Designing an antibody against a DUF1653 protein

How can one binding surface satisfy acids, bases and exposed hydrophobic side chains all at once? This site on the DUF1653 domain-containing protein from a Chlamydiota bacterium presents all three, and a binder must cover the nonpolar groups without leaving buried charges unpaired.

Target sequence: MEALETDIPIGAIYRHYKGKEYKVLTVGRHSEDLTPYVVYQGLYYCESFGNYPIWVRPLELFLSSVVIDGQEVARFTLTHPPSSANE

Starting antibody Fv: VH: EVQLVESGGGLVQPGGSLRLSCAASEFTFSKYFMSWVRQAPGKGLEWVSVIYIGGYTYYADSVKGRFTISRDNSKNTLYLQMNSLRAEDTGVYYCARLNSLSFGYWGQGTLVTVSS VL: DIQMTQSPSSLSASVGDRVTITCQASQDIIENLNWYQQKPGKAPKLLIFDADTLHTGVPSRFSASGSGTDFTFTISSLQPEDIATYYCHQYSAHSATFGQGTRLEIK

Structure prediction before any mutation:
Amino acid sequence: MEALETDIPIGAIYRHYKGKEYKVLTVGRHSEDLTPYVVYQGLYYCESFGNYPIWVRPLELFLSSVVIDGQEVARFTLTHPPSSANE
Amino acid sequence: EVQLVESGGGLVQPGGSLRLSCAASEFTFSKYFMSWVRQAPGKGLEWVSVIYIGGYTYYADSVKGRFTISRDNSKNTLYLQMNSLRAEDTGVYYCARLNSLSFGYWGQGTLVTVSS
Amino acid sequence: DIQMTQSPSSLSASVGDRVTITCQASQDIIENLNWYQQKPGKAPKLLIFDADTLHTGVPSRFSASGSGTDFTFTISSLQPEDIATYYCHQYSAHSATFGQGTRLEIK
Repeated sequence: MEALETDIPIGAIYRHYKGKEYKVLTVGRHSEDLTPYVVYQGLYYCESFGNYPIWVRPLELFLSSVVIDGQEVARFTLTHPPSSANE
Repeated sequence: EVQLVESGGGLVQPGGSLRLSCAASEFTFSKYFMSWVRQAPGKGLEWVSVIYIGGYTYYADSVKGRFTISRDNSKNTLYLQMNSLRAEDTGVYYCARLNSLSFGYWGQGTLVTVSS
Repeated sequence: DIQMTQSPSSLSASVGDRVTITCQASQDIIENLNWYQQKPGKAPKLLIFDADTLHTGVPSRFSASGSGTDFTFTISSLQPEDIATYYCHQYSAHSATFGQGTRLEIK
């Protein structure tokens, strides 16, 4: 198993390549297959899923990249590290 | 440009085994999920299996317990071990690299024929 | 499992026509839908990912939209090289589902 769960700073803010922002809340494992998942919260209003919706995705997919205009672009890009000490 | 080349297809009897390989080049193989997708003659696409960077694997119900996906990052090669083959496993098997949630790049496929 | 239903199953159109293909998911999949083109005898190619984002190198006459359960793929001006079967595809962490395909022919 890869040690990817230590590569994501809990509390950090990421921007999706389509522009919406998300805060990483925590990382856990799927209890049946042990796949690491990230729990993250949209920093936007959403009629369909409630404001500031909470999402869950395999950590490796959260950290994956797409190709846009011939360039490899992270699906989520770190924009703000977690606050120090008193977050 | 990304290159994926499948091999190992052929004619095999029901109940037999076959191992497919997919040689990858022109990208950092170890950084990507890899998948197999198959297509029976004259039919649509059917996802078979995926392997994550961390080695987690998932399978379509139709092949679970019979097929094993694996990878060797030192050889830039994806594998599919197919055991207990059935006639309905006949088709072209494509190696695909996932760009996150999509099959961004595909090989040309290798034909597997399961018949007596 | 999520079911993906494409309409129509086949379609004939003339060069220059606007072509529309739809895909319906059996449950809300947000924007987790991709579109592929498969020319006769060839491997599939990714055209559009995440409902509406063009993959690199794809001509601008291809576009798509939708969210939730209803998705639309459009060729704004059909070209002879667009003869192909088109597939929608929903992917999740542990499975993937393709639509049955839409075969497009030129009149």

All structures and binding changes here come from computational prediction, not measurement. HC and LC denote the antibody's heavy and light chains, each numbered sequentially. Every candidate is made from, and compared with, the parent sequence, meaning the best design so far.

Problem: What happens with HC Y56N in CDR-H2 and LC N32T/T56I in CDR-L1 and CDR-L2?

Solution: Predicted affinity falls sharply. In the parent, HC Tyr56 rests against target Met1, Thr35 and Pro36, LC Thr56 touches target Val67 and hydrogen-bonds to the Gly70 backbone, and LC Asn32 grazes target Arg57. The candidate cannot be placed reliably. Losing the ring or the threonine hydroxyl could be responsible.

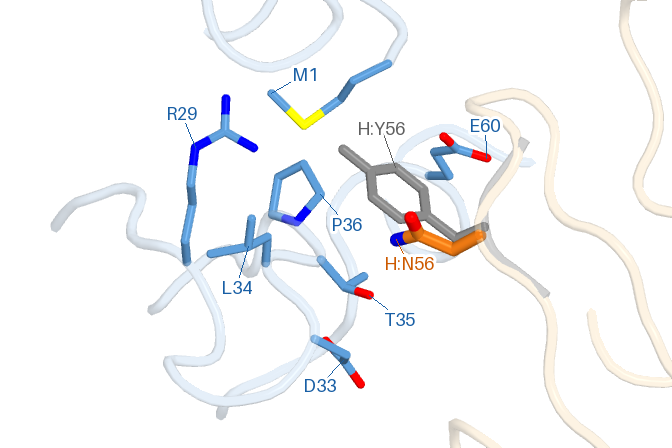
HC Y56N overlaid on the parent's pose, with the old side chain gray, the new one orange and target residues, including Met1, Thr35 and Pro36, blue. In every panel, a dashed line is a polar contact in that particular model; the text follows the consensus of the predictions, so the two can differ.

Problem: How does LC Y91F, which removes a hydroxyl from CDR-L3, fare?

Solution: It comes out behind in the prediction. LC Tyr91 has no consistent target contact and the candidate's placement is uncertain, so contacts do not explain the drop.

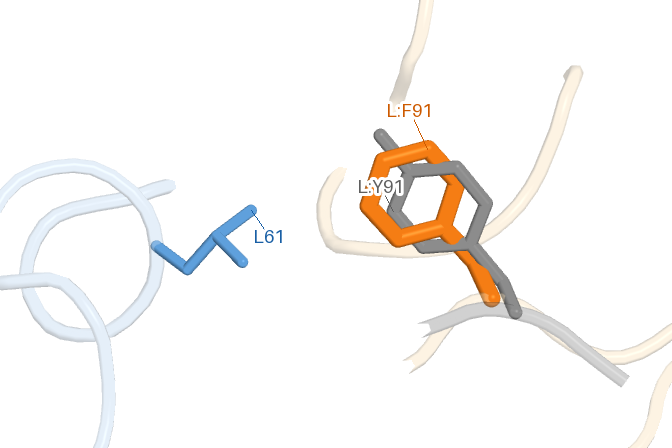
LC Y91F overlaid on the parent's pose, beside target Leu61.

Problem: What follows from HC G54N in CDR-H2 with LC T53A in CDR-L2?

Solution: Computed binding goes far down. HC Gly54 makes a backbone hydrogen bond to target Glu60, while LC Thr53 only brushes target Tyr17 and Lys18. No dependable complex emerges. Asparagine may disturb the loop around Glu60, but the alanine could also matter.

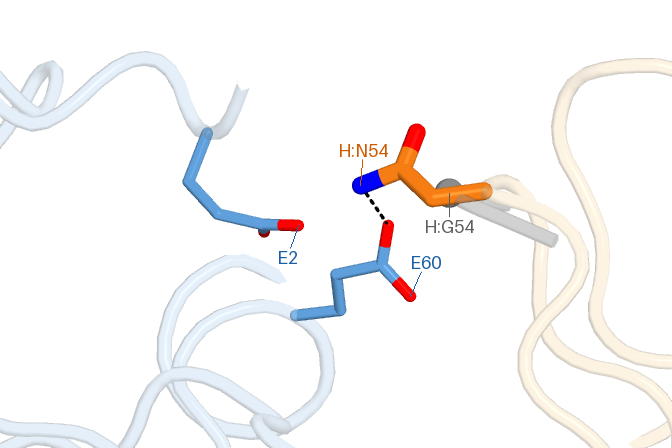
HC G54N with target Glu2 and Glu60.

Problem: What does LC H55V do in CDR-L2?

Solution: Predicted binding is much weaker. LC His55 makes no lasting target contact, yet the model cannot settle on a pose without it. It may support the loop's shape.

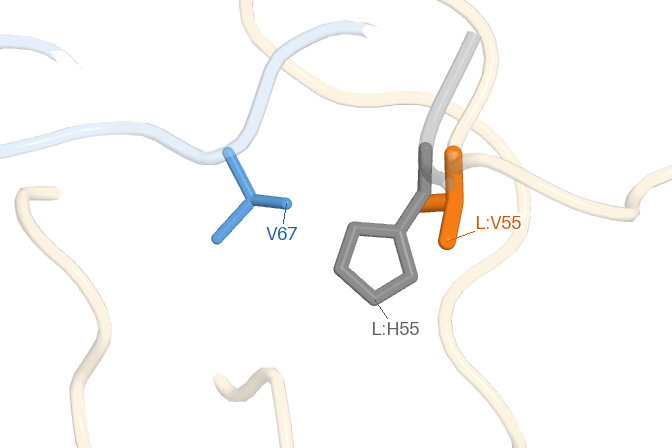
LC H55V near target Val67.

Problem: How do HC L101E in CDR-H3 and LC I30L in CDR-L1 compare with the parent?

Solution: Predicted affinity rises, and this becomes the parent sequence. HC Glu101 keeps leucine's contact with target Leu61 and adds a salt bridge to Arg57. LC Leu30 lies against target Phe49 and Trp55, as isoleucine does. The new charge pair is the likelier cause, though neither mutation is tested alone.

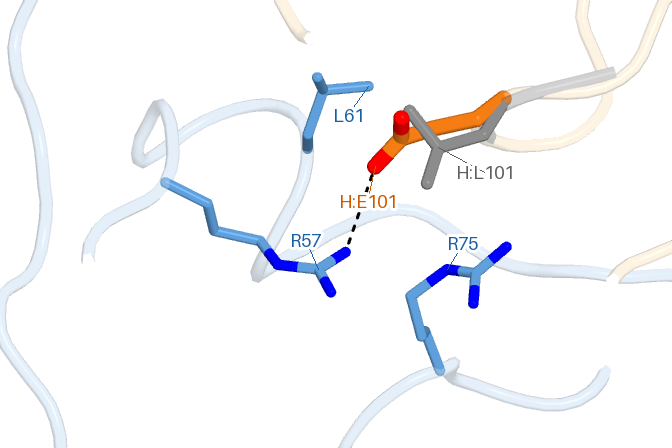
HC L101E with target Arg57, Leu61 and Arg75.

Problem: What if HC F33N/Y52L/Y58E replaces three aromatics in CDR-H1 and CDR-H2?

Solution: The candidate comes out far behind in the prediction, with no trustworthy pose. In the parent, HC Phe33 covers target Glu60 and Leu61, HC Tyr52 meets target Pro58 and Glu60, and HC Tyr58 hydrogen-bonds to target Asp33 and Thr35. Smaller side chains probably sacrifice packing, and glutamate may repel Asp33.

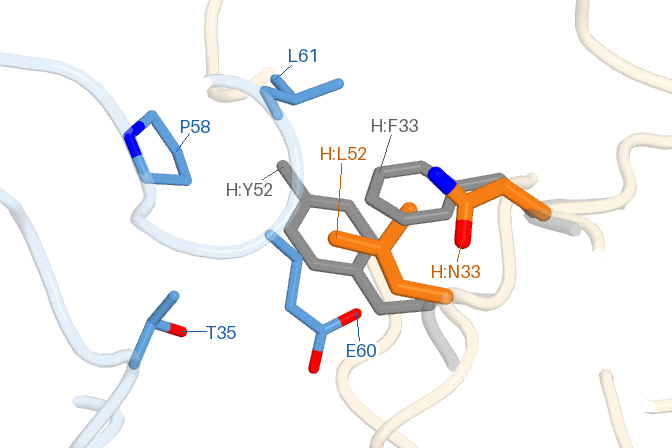
HC F33N/Y52L overlaid on the parent's pose, with target Thr35, Pro58, Glu60 and Leu61.

Problem: What comes of the conservative mutations HC F33Y and LC E31D/T56S?

Solution: Computed binding goes down steeply. HC Tyr33 still covers target Glu60 and Leu61, LC Asp31 in CDR-L1 still pairs with target Lys18, and LC Ser56 still bonds to the target's Gly70 backbone. These preserved contacts leave the loss unexplained.

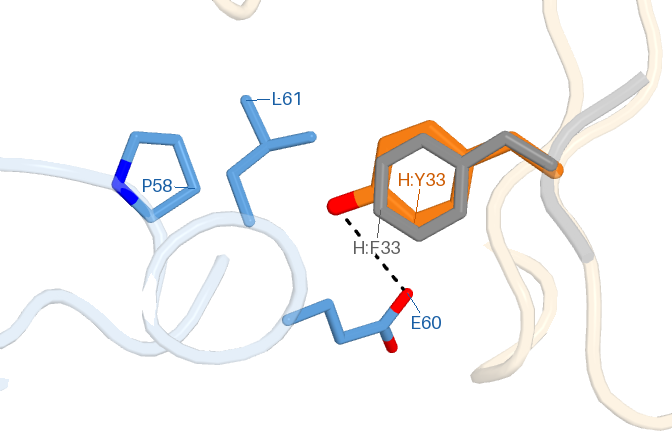
HC F33Y with target Pro58, Glu60 and Leu61.

Problem: What is the effect of LC D50S in CDR-L2?

Solution: Predicted affinity falls a long way. Serine retains hydrogen bonds to target Tyr17 and Lys18 but lacks aspartate's salt bridge to Arg75. HC Glu101 switches to target Arg75, abandoning Arg57 and Leu61. This suggests that each arginine needs its own acidic partner.

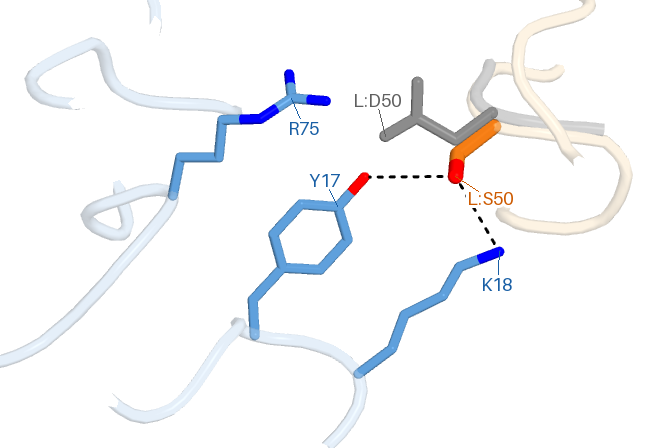
LC D50S with target Tyr17, Lys18 and Arg75.

Problem: How does LC Y91F behave in the current parent?

Solution: Predicted binding is about unchanged, and the mutation is not kept. LC Tyr91 skims target Arg75, whereas phenylalanine settles against target Leu61. Its earlier loss in the starting design shows that a mutation's effect can depend on the surrounding sequence.

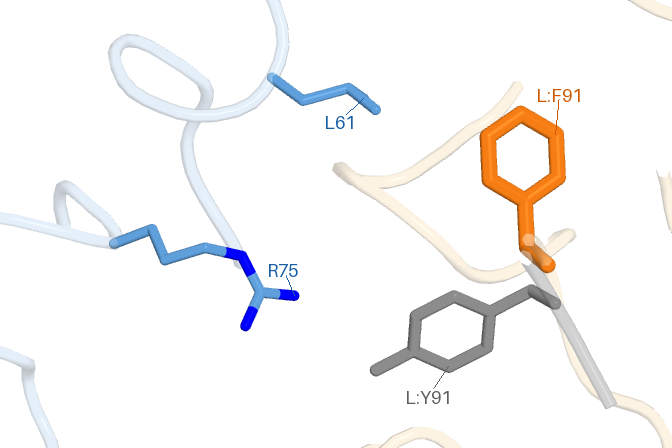
LC Y91F with target Leu61 and Arg75.

Problem: What happens when HC R97E reverses a charge at the base of CDR-H3?

Solution: Computed binding goes down heavily, and no clear pose remains. HC Arg97 has only marginal contact with target Glu72. Glutamate might repel that acid, or the arginine might be needed to brace its own loop.

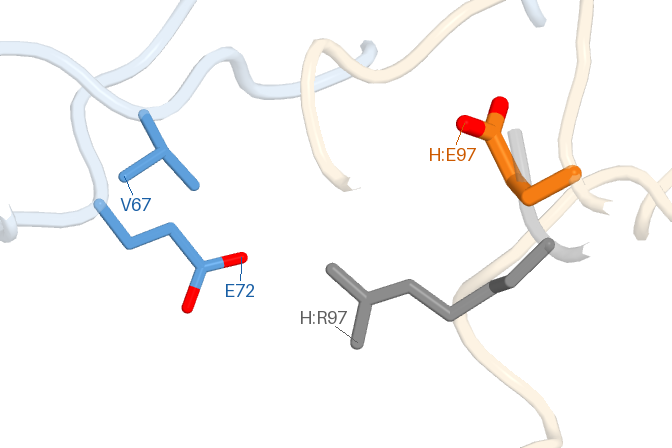
HC R97E near target Val67 and Glu72.

Problem: How does LC H55R fare in CDR-L2?

Solution: Predicted binding is far weaker. LC His55 now just reaches target Val67, and the arginine variant has no reliable placement. Since both valine and arginine do badly, histidine's particular fit within the antibody may be what counts.

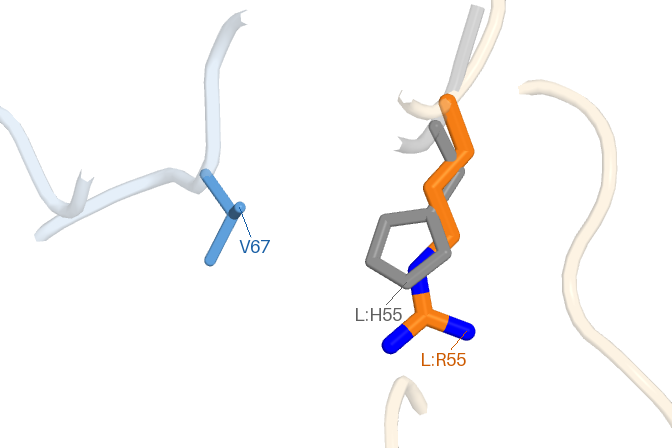
LC H55R near target Val67.

Problem: What does LC T53V, exchanging a hydroxyl for a methyl in CDR-L2, do?

Solution: It comes out ahead in the prediction and joins the parent sequence. Threonine only brushes target Tyr17 and Lys18, while valine sits against Tyr17. Nonpolar contact with the ring apparently outweighs the loss of a backbone hydrogen bond between HC Ser100 and target Ser65. The alanine tried earlier may be too small for this role.

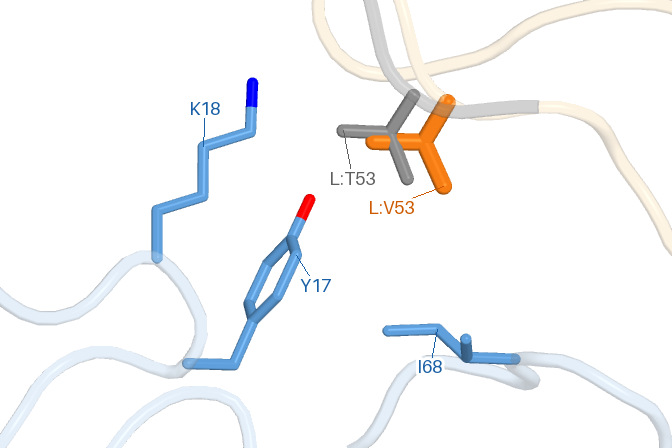
LC T53V with target Tyr17, Lys18 and Ile68.

Problem: What results from HC F33R/G54D together with LC A93L in CDR-L3?

Solution: Predicted affinity falls sharply, and the binding geometry becomes uncertain. The mutations remove the HC Phe33 ring from target Glu60 and Leu61, put an acid where the backbone bonds to Glu60, and enlarge the alanine touching target Pro58. Lost packing, repulsion and crowding are all plausible.

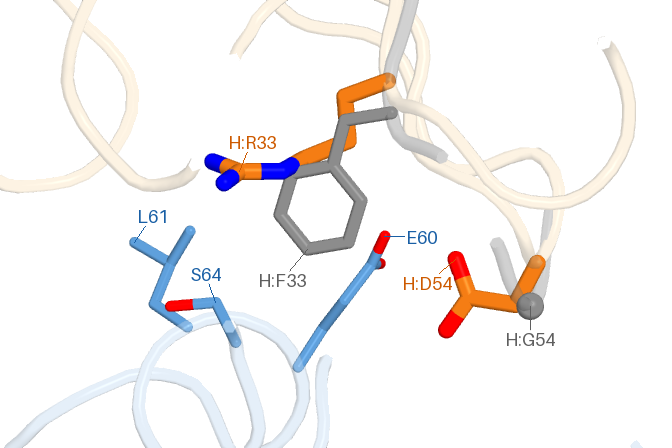
HC F33R/G54D with target Glu60, Leu61 and Ser64.

Problem: Where does a candidate with HC T28I in CDR-H1 and LC H94K in CDR-L3 land?

Solution: It is about level in the prediction, so the parent stays. Neither residue at HC position 28 steadily engages the target. LC Lys94 trades histidine's hydrogen bond to target Tyr37 for a salt bridge to Asp33. Meanwhile HC Tyr58 loses its bond to that aspartate and LC Ala93 leaves target Pro58, so gains and losses may cancel.

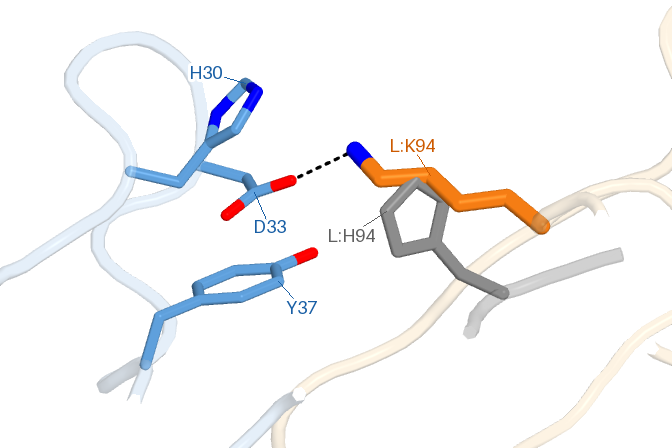
LC H94K with target His30, Asp33 and Tyr37.

Problem: What about LC L30I/D50R, in CDR-L1 and CDR-L2?

Solution: Computed binding goes far down, with no convincing pose. Isoleucine at LC position 30 already fits against target Phe49 and Trp55 in the starting design. Suspicion therefore falls on LC Arg50, which replaces the acidic partner of target Arg75 with a like charge.

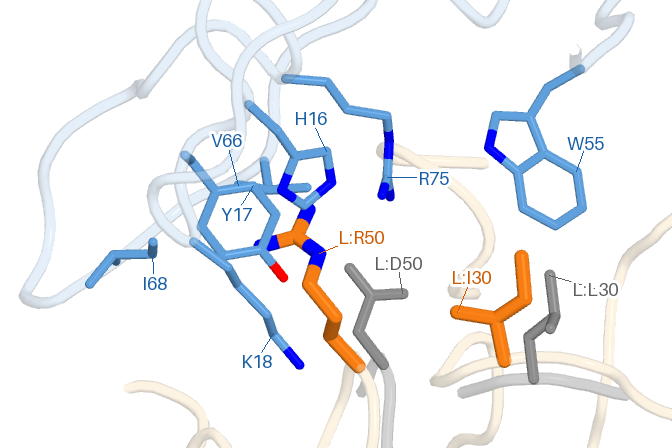
LC L30I/D50R overlaid on the parent's pose, with target residues including Tyr17, Lys18, Trp55 and Arg75.

Problem: What happens when HC G54L accompanies LC Y91F/H94K?

Solution: Predicted binding is stronger, and all three mutations are kept. HC Leu54 preserves glycine's backbone bond to target Glu60 and adds packing against it. LC Phe91 meets target Leu61, and LC Lys94 exchanges the bond to target Tyr37 for a hydrogen bond to His30 and a salt bridge to Asp33.

Nearby, HC Phe33 reaches target Ser64, HC Tyr52 shifts from target Pro58 to Leu61, and HC Tyr56 bonds to the target's Leu34 backbone. Neither LC mutation brings a gain in earlier candidates, so the leucine or the combination may be responsible. Unlike the asparagine and aspartate tried there, leucine adds no polar group near target Glu60.

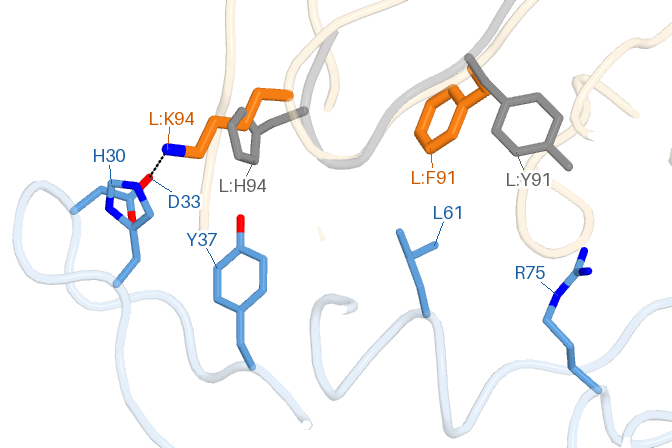
LC Y91F/H94K with target His30, Asp33, Tyr37, Leu61 and Arg75.

This last candidate is the best overall, with predicted binding far stronger than at the start. It carries HC G54L/L101E and LC I30L/T53V/Y91F/H94K.

Final sequence: VH: EVQLVESGGGLVQPGGSLRLSCAASEFTFSKYFMSWVRQAPGKGLEWVSVIYILGYTYYADSVKGRFTISRDNSKNTLYLQMNSLRAEDTGVYYCARLNSESFGYWGQGTLVTVSS VL: DIQMTQSPSSLSASVGDRVTITCQASQDILENLNWYQQKPGKAPKLLIFDADVLHTGVPSRFSASGSGTDFTFTISSLQPEDIATYYCHQFSAKSATFGQGTRLEIK

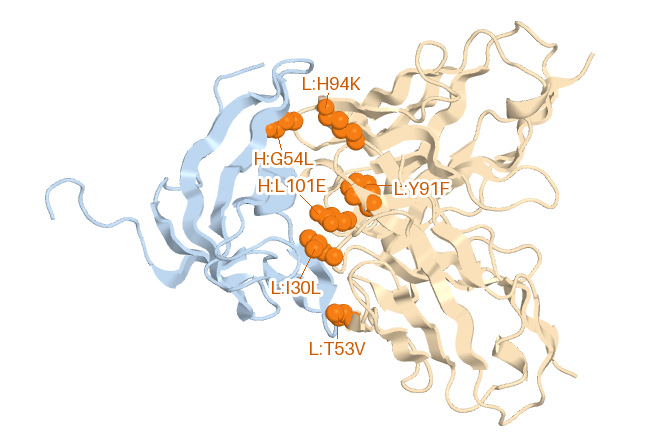
The whole final complex, with the target pale blue, the antibody pale orange and side chains that differ from the start as orange spheres.

The predictions favor a binder that gives the target's charges separate partners: HC Glu101 for target Arg57, LC Asp50 for target Arg75, and LC Glu31 and Asp52 for target Lys18. LC Lys94 complements target Asp33, although it appears in an improved design only alongside other mutations.

Around these pairs, they favor nonpolar packing: LC Val53 on target Tyr17, LC Leu30 on target Phe49 and Trp55, and, in combination, HC Leu54 and LC Phe91 on target Glu60 and Leu61. The best design also keeps aromatics at HC positions 33, 52, 56 and 58, along with the CDR-H2 backbone bonds to target Glu60.

The predictions disfavor removing the acid at LC position 50, stripping away the HC aromatics and, probably, bringing like charges together. They also favor leaving LC His55 and HC Arg97 in place, however little these touch the target.